Side-chain recognition between a minibinder and a nucleotidyltransferase domain

The target is a nucleotidyltransferase domain-containing protein from Clostridiaceae, and the sequence used here may be a single domain of it.

Target sequence: MFQKPELEQIIRQIIEKYNPQDIYVFGSYAKGVVHRYSDIDLCLIVDVQNKRAFKRRLHLEIDYDVDLDIVVYTPEQWQKYNDDPARFANIIDREGESLIGRFH

The binder is a helical miniprotein of 86 residues, with this starting sequence: QEEESLADRLDDILNKLQDLDEEGFADRYGDDPEEIEHFLRFLAKLYQSIAEEEEYDEELKRRFLRIYEKLERKYRELERRERRRQ

Structure prediction before any mutation:
């Protein structure tokens, strides 16, 4: 389904460093619509107090050569938000793919 | 599968958002400017892809712009509040 080894390498680093509850890929990679120069859109479900600080730390610590967009929800937010059809979390849940089972 | 055109995906998303009044938007997006920012980026990328594939109509474009501008205005409002806290 995913044809860029960069995605696998990024996911393995994230799991090892942060042990998120789940990771979704969404956007063009999830649908296979664009194969060249597309950015990678990931949604991490991880229990952190400060999402902005976490995302800054991630971009400093993870080794990647592609444009990488990270969306973060805590498990509590994900549980509350992913069933609301007017929220971004719902779109990610419906259109994205959970990857945590592929990379343990 | 190809049966979900990009225009159909955007239309479905806009249908879910267009019924929200200003309070509904504020309840969902008013407390997390990063969520709004990512959503705006996602929507802009989806719309740009539709424009490149030539499959769009004027009504979809008008609805997209109206909803996008509402979200962007809210994002700028929240960003200004964050700056004042410093």
């Amino acid at each position: 389904m995913f044809q860029k080894p960069e995605l696998e390498q990024i996911i393995r680093q994230i799991i090892e460093k942060y042990n998120p509850q789940d990771i979704y890929v969404f956007g063009s990679y999830a649908k296979g619509v664009v194969h060249r120069y597309s950015d990678i859109d990931l949604c991490l479900i991880v229990d952190v107090q400060n999402k902005r600080a976490f995302k800054r730390r991630l971009h400093l610590e993870i080794d990647y050569d592609v444009d990488l967009d990270i969306v973060v929800y805590t498990p509590e937010q994900w549980q509350k938000y992913n069933d609301d059809p007017a929220r971004f979390a719902n779109i990610i849940d419906r259109e994205g793919e959970s990857l945590i089972g592929r990379f343990h | 599968q190809e049966e979900e055109s990009l225009a159909d995906r955007l239309d479905d998303i806009l249908n879910k958002l267009q019924d929200l009044d200003e309070e509904g938007f504020a309840d969902r997006y008013g407390d997390d400017p990063e969520e709004i920012e990512h959503f705006l980026r996602f929507l802009a990328k989806l719309y740009q892809s539709i424009a490149e594939e030539e499959e769009y109509d004027e009504e979809l474009k008008r609805r997209f712009l109206r909803i996008y501008e509402k979200l962007e205005r809210k994002y700028r409002e929240l960003e200004r509040r964050e700056r004042r806290r410093q």

The site on the target has a nonpolar center at F88 and I91, next to a loop running from D84 to R87. Charged residues lie around it, including the acidic D39, D41, D69 and E95 and the basic K51, R52 and K55. The binder meets this surface mainly through helix 3, with support from helices 1 and 2. Every structure and binding outcome described here is computed, and none is measured.

Each design applies one or more swaps to the baseline, meaning the best binder so far. Swaps always name binder residues.

Design 1. F39->L + L46->F + E52->R alters helix 3, where F39 rests on target F88 and I91, while L46 and E52 have no lasting partner. The predicted call is far better, and all three swaps enter the baseline. L39 keeps only the contact with F88, F46 lies against target K31 and E95, and the new arginine hydrogen-bonds to target H35. Engaging a longer stretch of the helix probably outweighs two salt bridges lost elsewhere, though no single swap can take the credit.

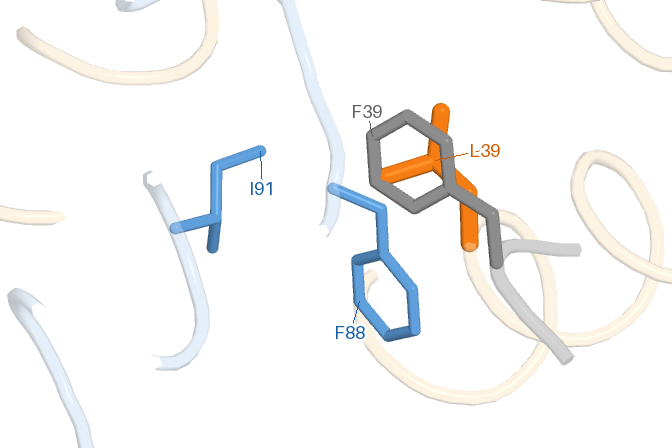
F39->L beside target F88 and I91, with the old side chain in gray, the new one in orange and target residues in blue. Here and below, any dashes link polar atoms that lie close in one sampled model; the text goes by what most predictions agree on, which may be fewer bonds.

Design 2. I13->N + E34->N + F42->W involves helices 1 and 3. Binder I13 touches target I91 and E95, E34 pairs with target R52 and K55, and F42 sits among target F26, F88, I91 and E95. In essence, the swaps push predicted binding sharply downward. No reliable bound arrangement emerges. Lost nonpolar surface, lost charge pairing and crowding by the larger ring are all plausible causes.

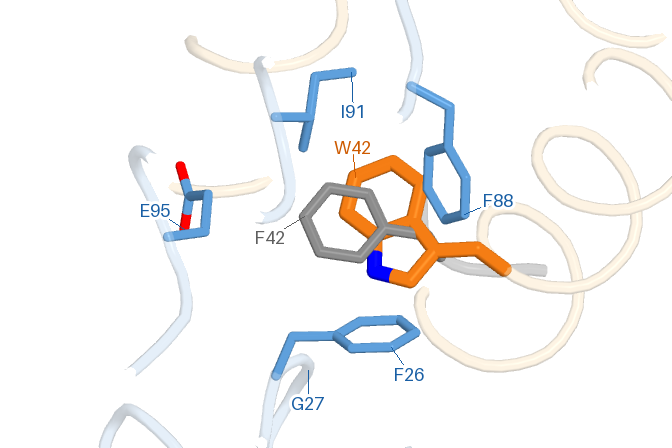
F42->W with target F26, G27, F88, I91 and E95.

Design 3. S49->D replaces a helix 3 serine that only grazes target V33. The modelled complex is likely tighter than with the baseline, and the swap is carried forward. D49 forms a salt bridge with target K31, hydrogen-bonds to target S28, and lies against K31 and V33. A short carboxylate seems well suited here because it can serve both a lysine and a neighboring hydrogen-bond donor.

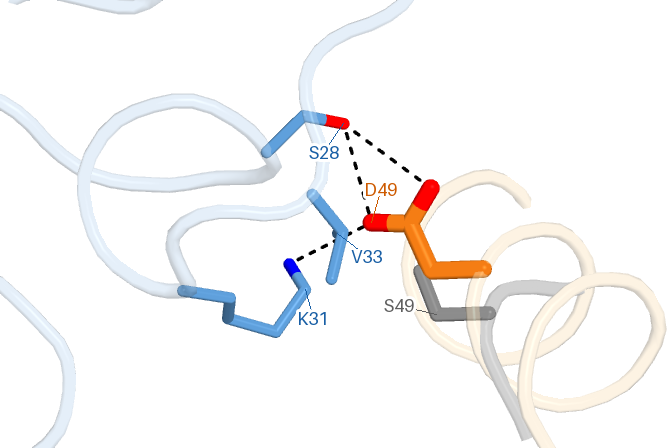
S49->D with target S28, K31 and V33.

Design 4. R28->Y changes a helix 2 arginine that lies along target D84, A86 and R87, with a salt bridge to D84 and a backbone hydrogen bond to R87. If this swap is introduced, the predicted verdict for binding is severe impairment. The binder can no longer be placed with confidence. A rigid, neutral ring presumably cannot replace a flexible cation that follows the loop and pairs with its aspartate.

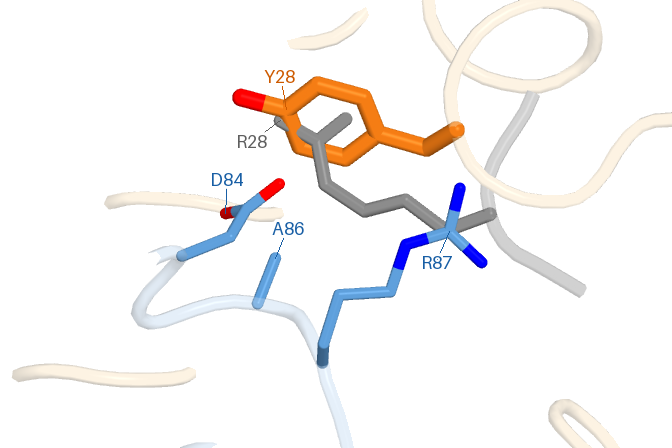
R28->Y with target D84, A86 and R87.

Design 5. L39->M + D49->Q revisits helix 3, where L39 touches target F88 and D49 engages target S28, K31 and V33. Predicted affinity is flagged as down. M39 reaches target I91 as well as F88, but Q49 retains only V33, and binder K45 loses its salt bridge to target D69. Removal of the carboxylate is the likely cost, in keeping with design 3, although the methionine may contribute.

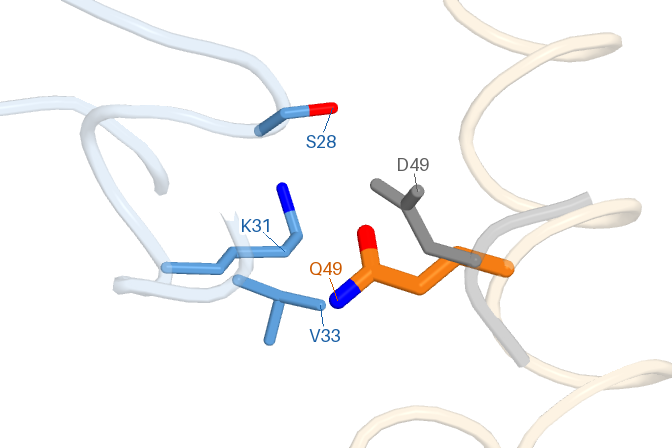
D49->Q with target S28, K31 and V33.

Design 6. L39->Q + F42->R exchanges two helix 3 residues that cover target F88, with F42 also meeting F26, I91 and E95. The computed call is far worse. The prediction offers no dependable complex to inspect. Both new side chains are costly to remove from water, which probably makes them poor partners for this largely nonpolar patch, even with an acid at its edge.

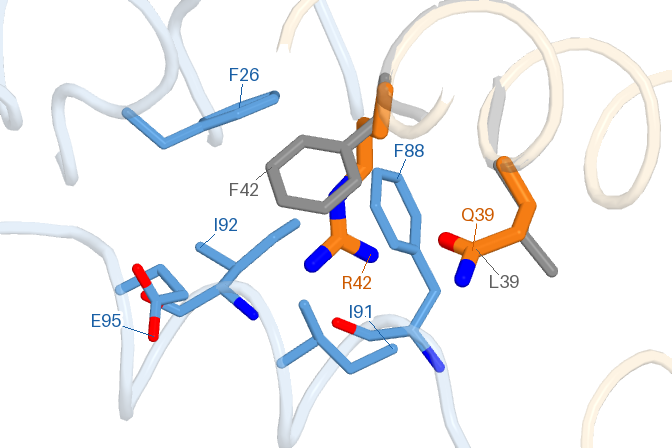
L39->Q + F42->R laid onto the baseline pose, with target F26, F88, I91, I92 and E95.

Design 7. L20->V + F42->M + E53->Y changes a loop leucine that touches target A86, the central phenylalanine of helix 3, and a glutamate farther along that rests on target V33. Taken together, the swaps drive expected binding steeply downward. V20 only brushes A86, Y53 stays on V33, and M42 holds target F88 and I91 but gives up F26 and E95. Binder D49 also loses its hydrogen bond to target S28. Position 42 may need the breadth of a ring as well as nonpolar character, but the swaps are not separated.

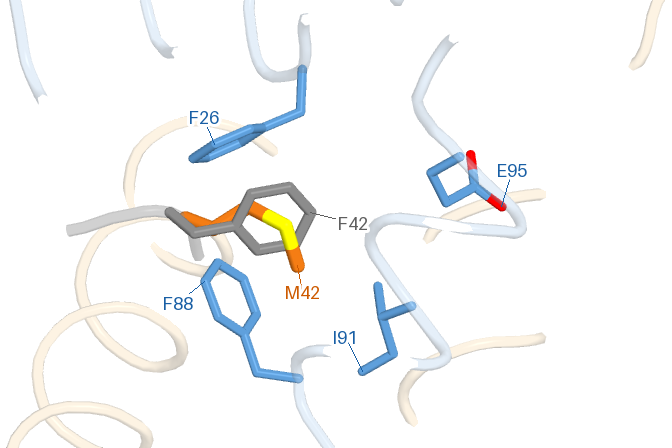
F42->M with target F26, F88, I91 and E95.

Design 8. R28->H + L39->F + F46->W alters the binder's partners for the target's D84 loop, for F88, and for K31 and E95, respectively. The predicted complex is likely much looser than with the baseline. H28 keeps the backbone hydrogen bond to target R87 but loses D84, F39 adds target I91, and W46 keeps only E95. Binder D49 also lies less closely against target K31 and V33. The missing salt bridge and the added bulk along helix 3 may both matter.

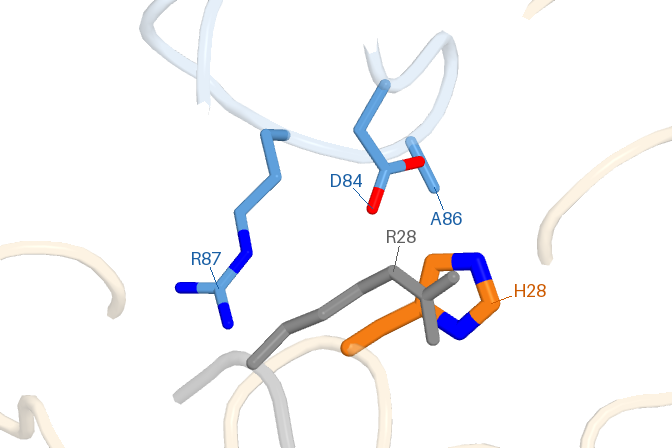
R28->H with target D84, A86 and R87.

Design 9. R28->I + E53->K replaces the helix 2 arginine paired with target D84 and reverses the helix 3 charge beside target V33. With these swaps, the expected verdict for binding is impairment. I28 touches only target R87, K53 still meets V33, and binder Y29 loses a hydrogen bond to the backbone of target F88. A weaker hold around the loop is the likeliest explanation.

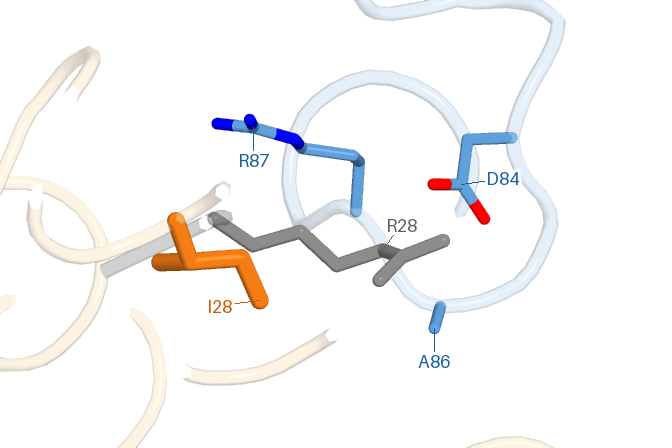
R28->I with target D84, A86 and R87.

Design 10. R28->I now appears alone, at the position that spans target D84, A86 and R87. The flag on computed affinity points down. Isoleucine preserves packing and a backbone hydrogen bond with R87 but reaches neither D84 nor A86, and binder D27 loses its own backbone bond to R87. This swap is therefore unfavorable in itself. Arginine's combination of length and charge is probably what tyrosine, histidine and isoleucine all lack.

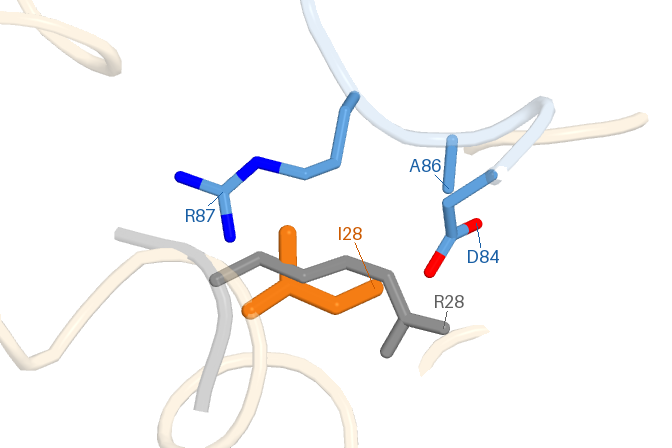
The R28->I swap beside target D84, A86 and R87.

Design 11. I13->Y + R41->H + F46->Y affects helices 1 and 3. Binder I13 rests on target I91 and E95, R41 forms a salt bridge with target D69, and F46 meets target K31 and E95. The predicted call is worse. Y13 adds contact with target R94 and a hydrogen bond to E95, Y46 keeps both partners, and H41 hydrogen-bonds to D69. The contacts do not clearly explain the result, though trading away a salt bridge may cost something, as may the closer approach of binder R28 to the like charge of target R87.

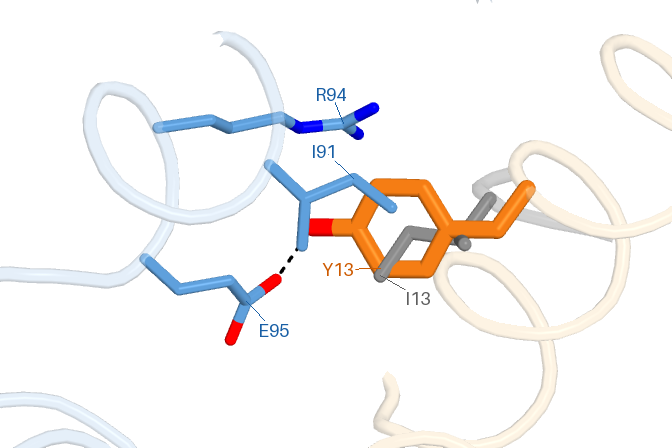
I13->Y with target I91, R94 and E95.

Design 12. F46->V shortens the helix 3 side chain that lies against target K31 and E95. Put simply, the swap pushes modelled binding far downward. Valine makes no lasting contact with the target, and several contacts elsewhere shift, including the loss of binder I13 from E95. The phenyl ring apparently supplies the reach needed to cover the nonpolar stems of these charged side chains.

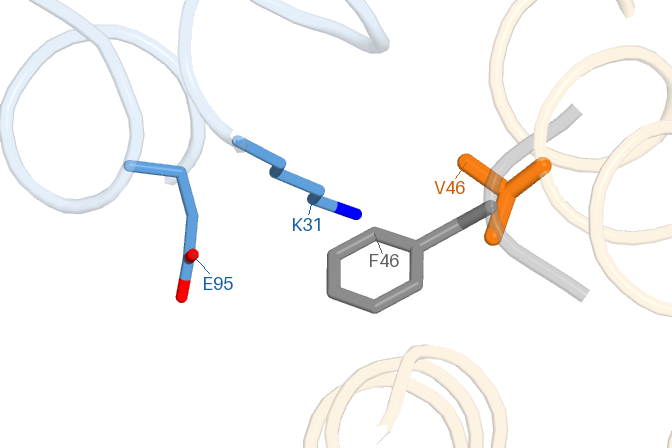
F46->V with target K31 and E95.

Design 13. I13->L + Y29->V + K45->N changes one residue in each of the first three helices. I13 touches target I91 and E95, Y29 hydrogen-bonds to the target backbone at A86 and F88, and K45 pairs with target D39, D41 and D69. The computed complex is likely far looser than with the baseline. No trustworthy placement is found. Valine has no hydroxyl to offer the backbone and asparagine no charge for the acidic cluster, so either could be responsible, and an effect of leucine cannot be excluded.

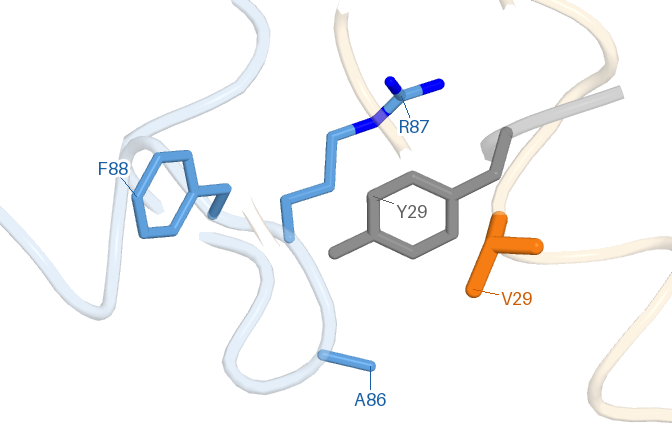
Y29->V laid onto the baseline pose, with target A86, R87 and F88.

Design 14. K16->T + R28->I + E53->A replaces a helix 1 lysine on target P85, the arginine on the target's D84 loop, and the glutamate on target V33. If all three are introduced, the modelled verdict for binding is impairment. T16 touches target P85 and A86, I28 holds only target R87, and A53 falls out of contact. Binder D12 also loses a salt bridge to target R94. Given design 10, the isoleucine could account for the decline alone.

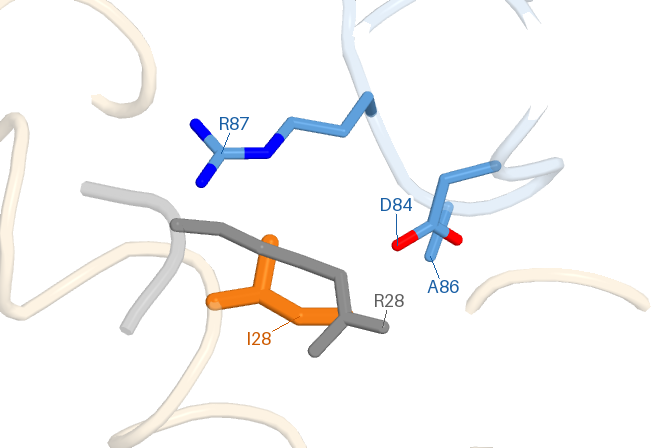
R28->I next to target D84, A86 and R87.

Design 15. F42->V + K45->H + F46->R recasts the middle of helix 3, where these residues meet, in order, the target's nonpolar center, its acidic cluster, and K31 and E95. Predicted affinity is flagged as sharply down. The binder adopts a different pose, with V42 on target A86, R87, F88 and I91, and both H45 and R46 engaging target I91 and E95. The original trio probably sets the position of the helix, and the replacement contacts do not appear to compensate.

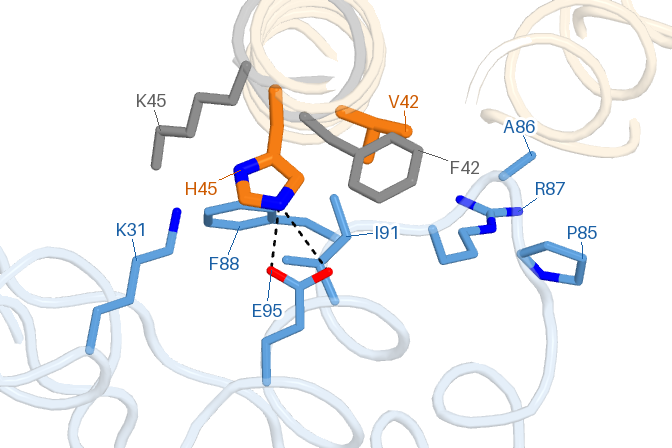
F42->V + K45->H, with the old binder laid onto the new pose beside target K31, P85 to F88, I91 and E95.

Design 16. K74->A + Y75->S trims two helix 4 residues, neither of which has a persistent target contact. The predicted call is better, and both swaps join the baseline. The new residues also stay clear of the target. Elsewhere, binder L17, Y29 and D31 gain contacts with target A86, R87 and K80, respectively, while others lapse, including binder F46 on target E95. Direct contacts do not explain the gain, which may reflect a change in how the helices settle together.

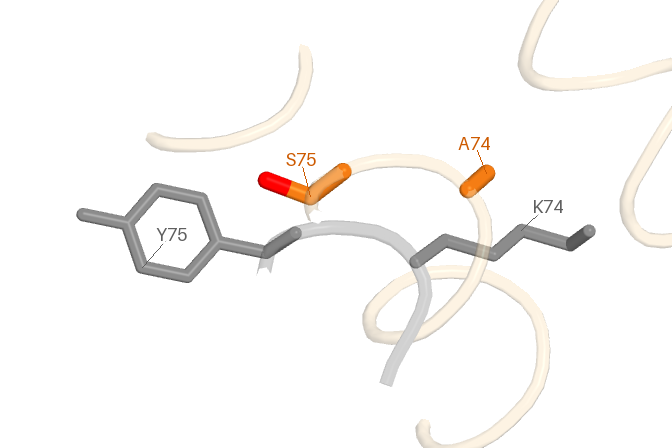
K74->A + Y75->S, with no target residue near enough to be drawn.

Design 17. H38->A + I67->V changes a helix 3 histidine that hydrogen-bonds to target K55 and touches target V71 and F88, along with a helix 4 residue that has no stable target partner. Overall, the swaps leave predicted binding about where it is, and the baseline stands. A38 keeps only F88, and V67 remains out of contact. The histidine's other interactions seem to add little net benefit, unless the second swap offsets their loss.

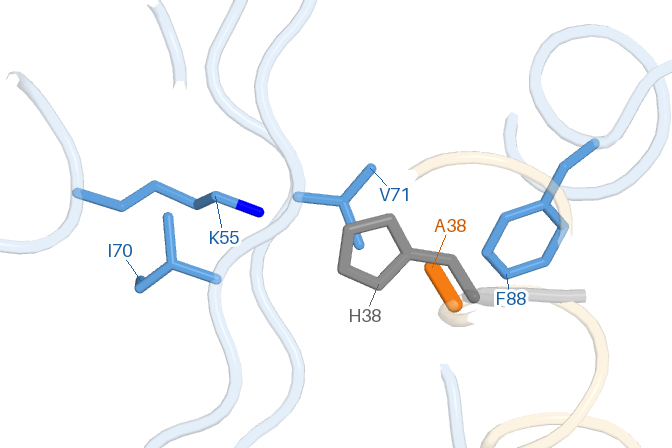
H38->A with target K55, I70, V71 and F88.

The best binder overall is design 16, which carries F39->L + L46->F + S49->D + E52->R + K74->A + Y75->S. It is predicted to bind far better than the starting sequence, and its interface is modelled with confidence.

Final sequence: QEEESLADRLDDILNKLQDLDEEGFADRYGDDPEEIEHLLRFLAKFYQDIAREEEYDEELKRRFLRIYEKLERASRELERRERRRQ

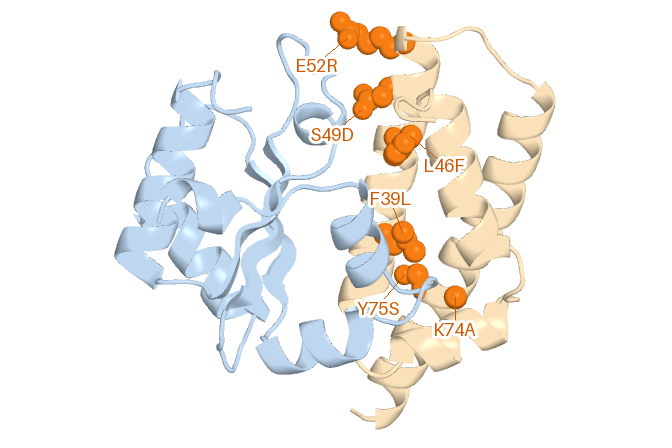
The whole final complex, with the target in pale blue, the binder in pale orange and side chains that differ from the start as orange spheres.

For this target, the predictions favor a fitted nonpolar center bordered by complementary charges. Binder I13, L39 and F42 together cover target F88 and I91, with F42 extending to F26. The clearest preferences come from single swaps: a long cation, arginine, at binder position 28 for target D84; a phenyl ring at 46 to reach target K31; and aspartate at 49 for target S28 and K31. The favored model also retains binder K45 at the acidic cluster, E34 at target R52 and K55, Y29 on the target backbone, and arginine at 52 on target H35, although these positions are varied only in combination. Small residues at binder 74 and 75 are favored as a pair, and position 38 appears to tolerate alanine.

The predictions disfavor replacing the arginine at binder position 28 or shrinking the ring at 46 to valine. Designs that put polar residues in the nonpolar center, neutralize positions 45 or 49, or replace F42 with tryptophan, arginine, methionine or valine also fare worse, though always alongside other swaps.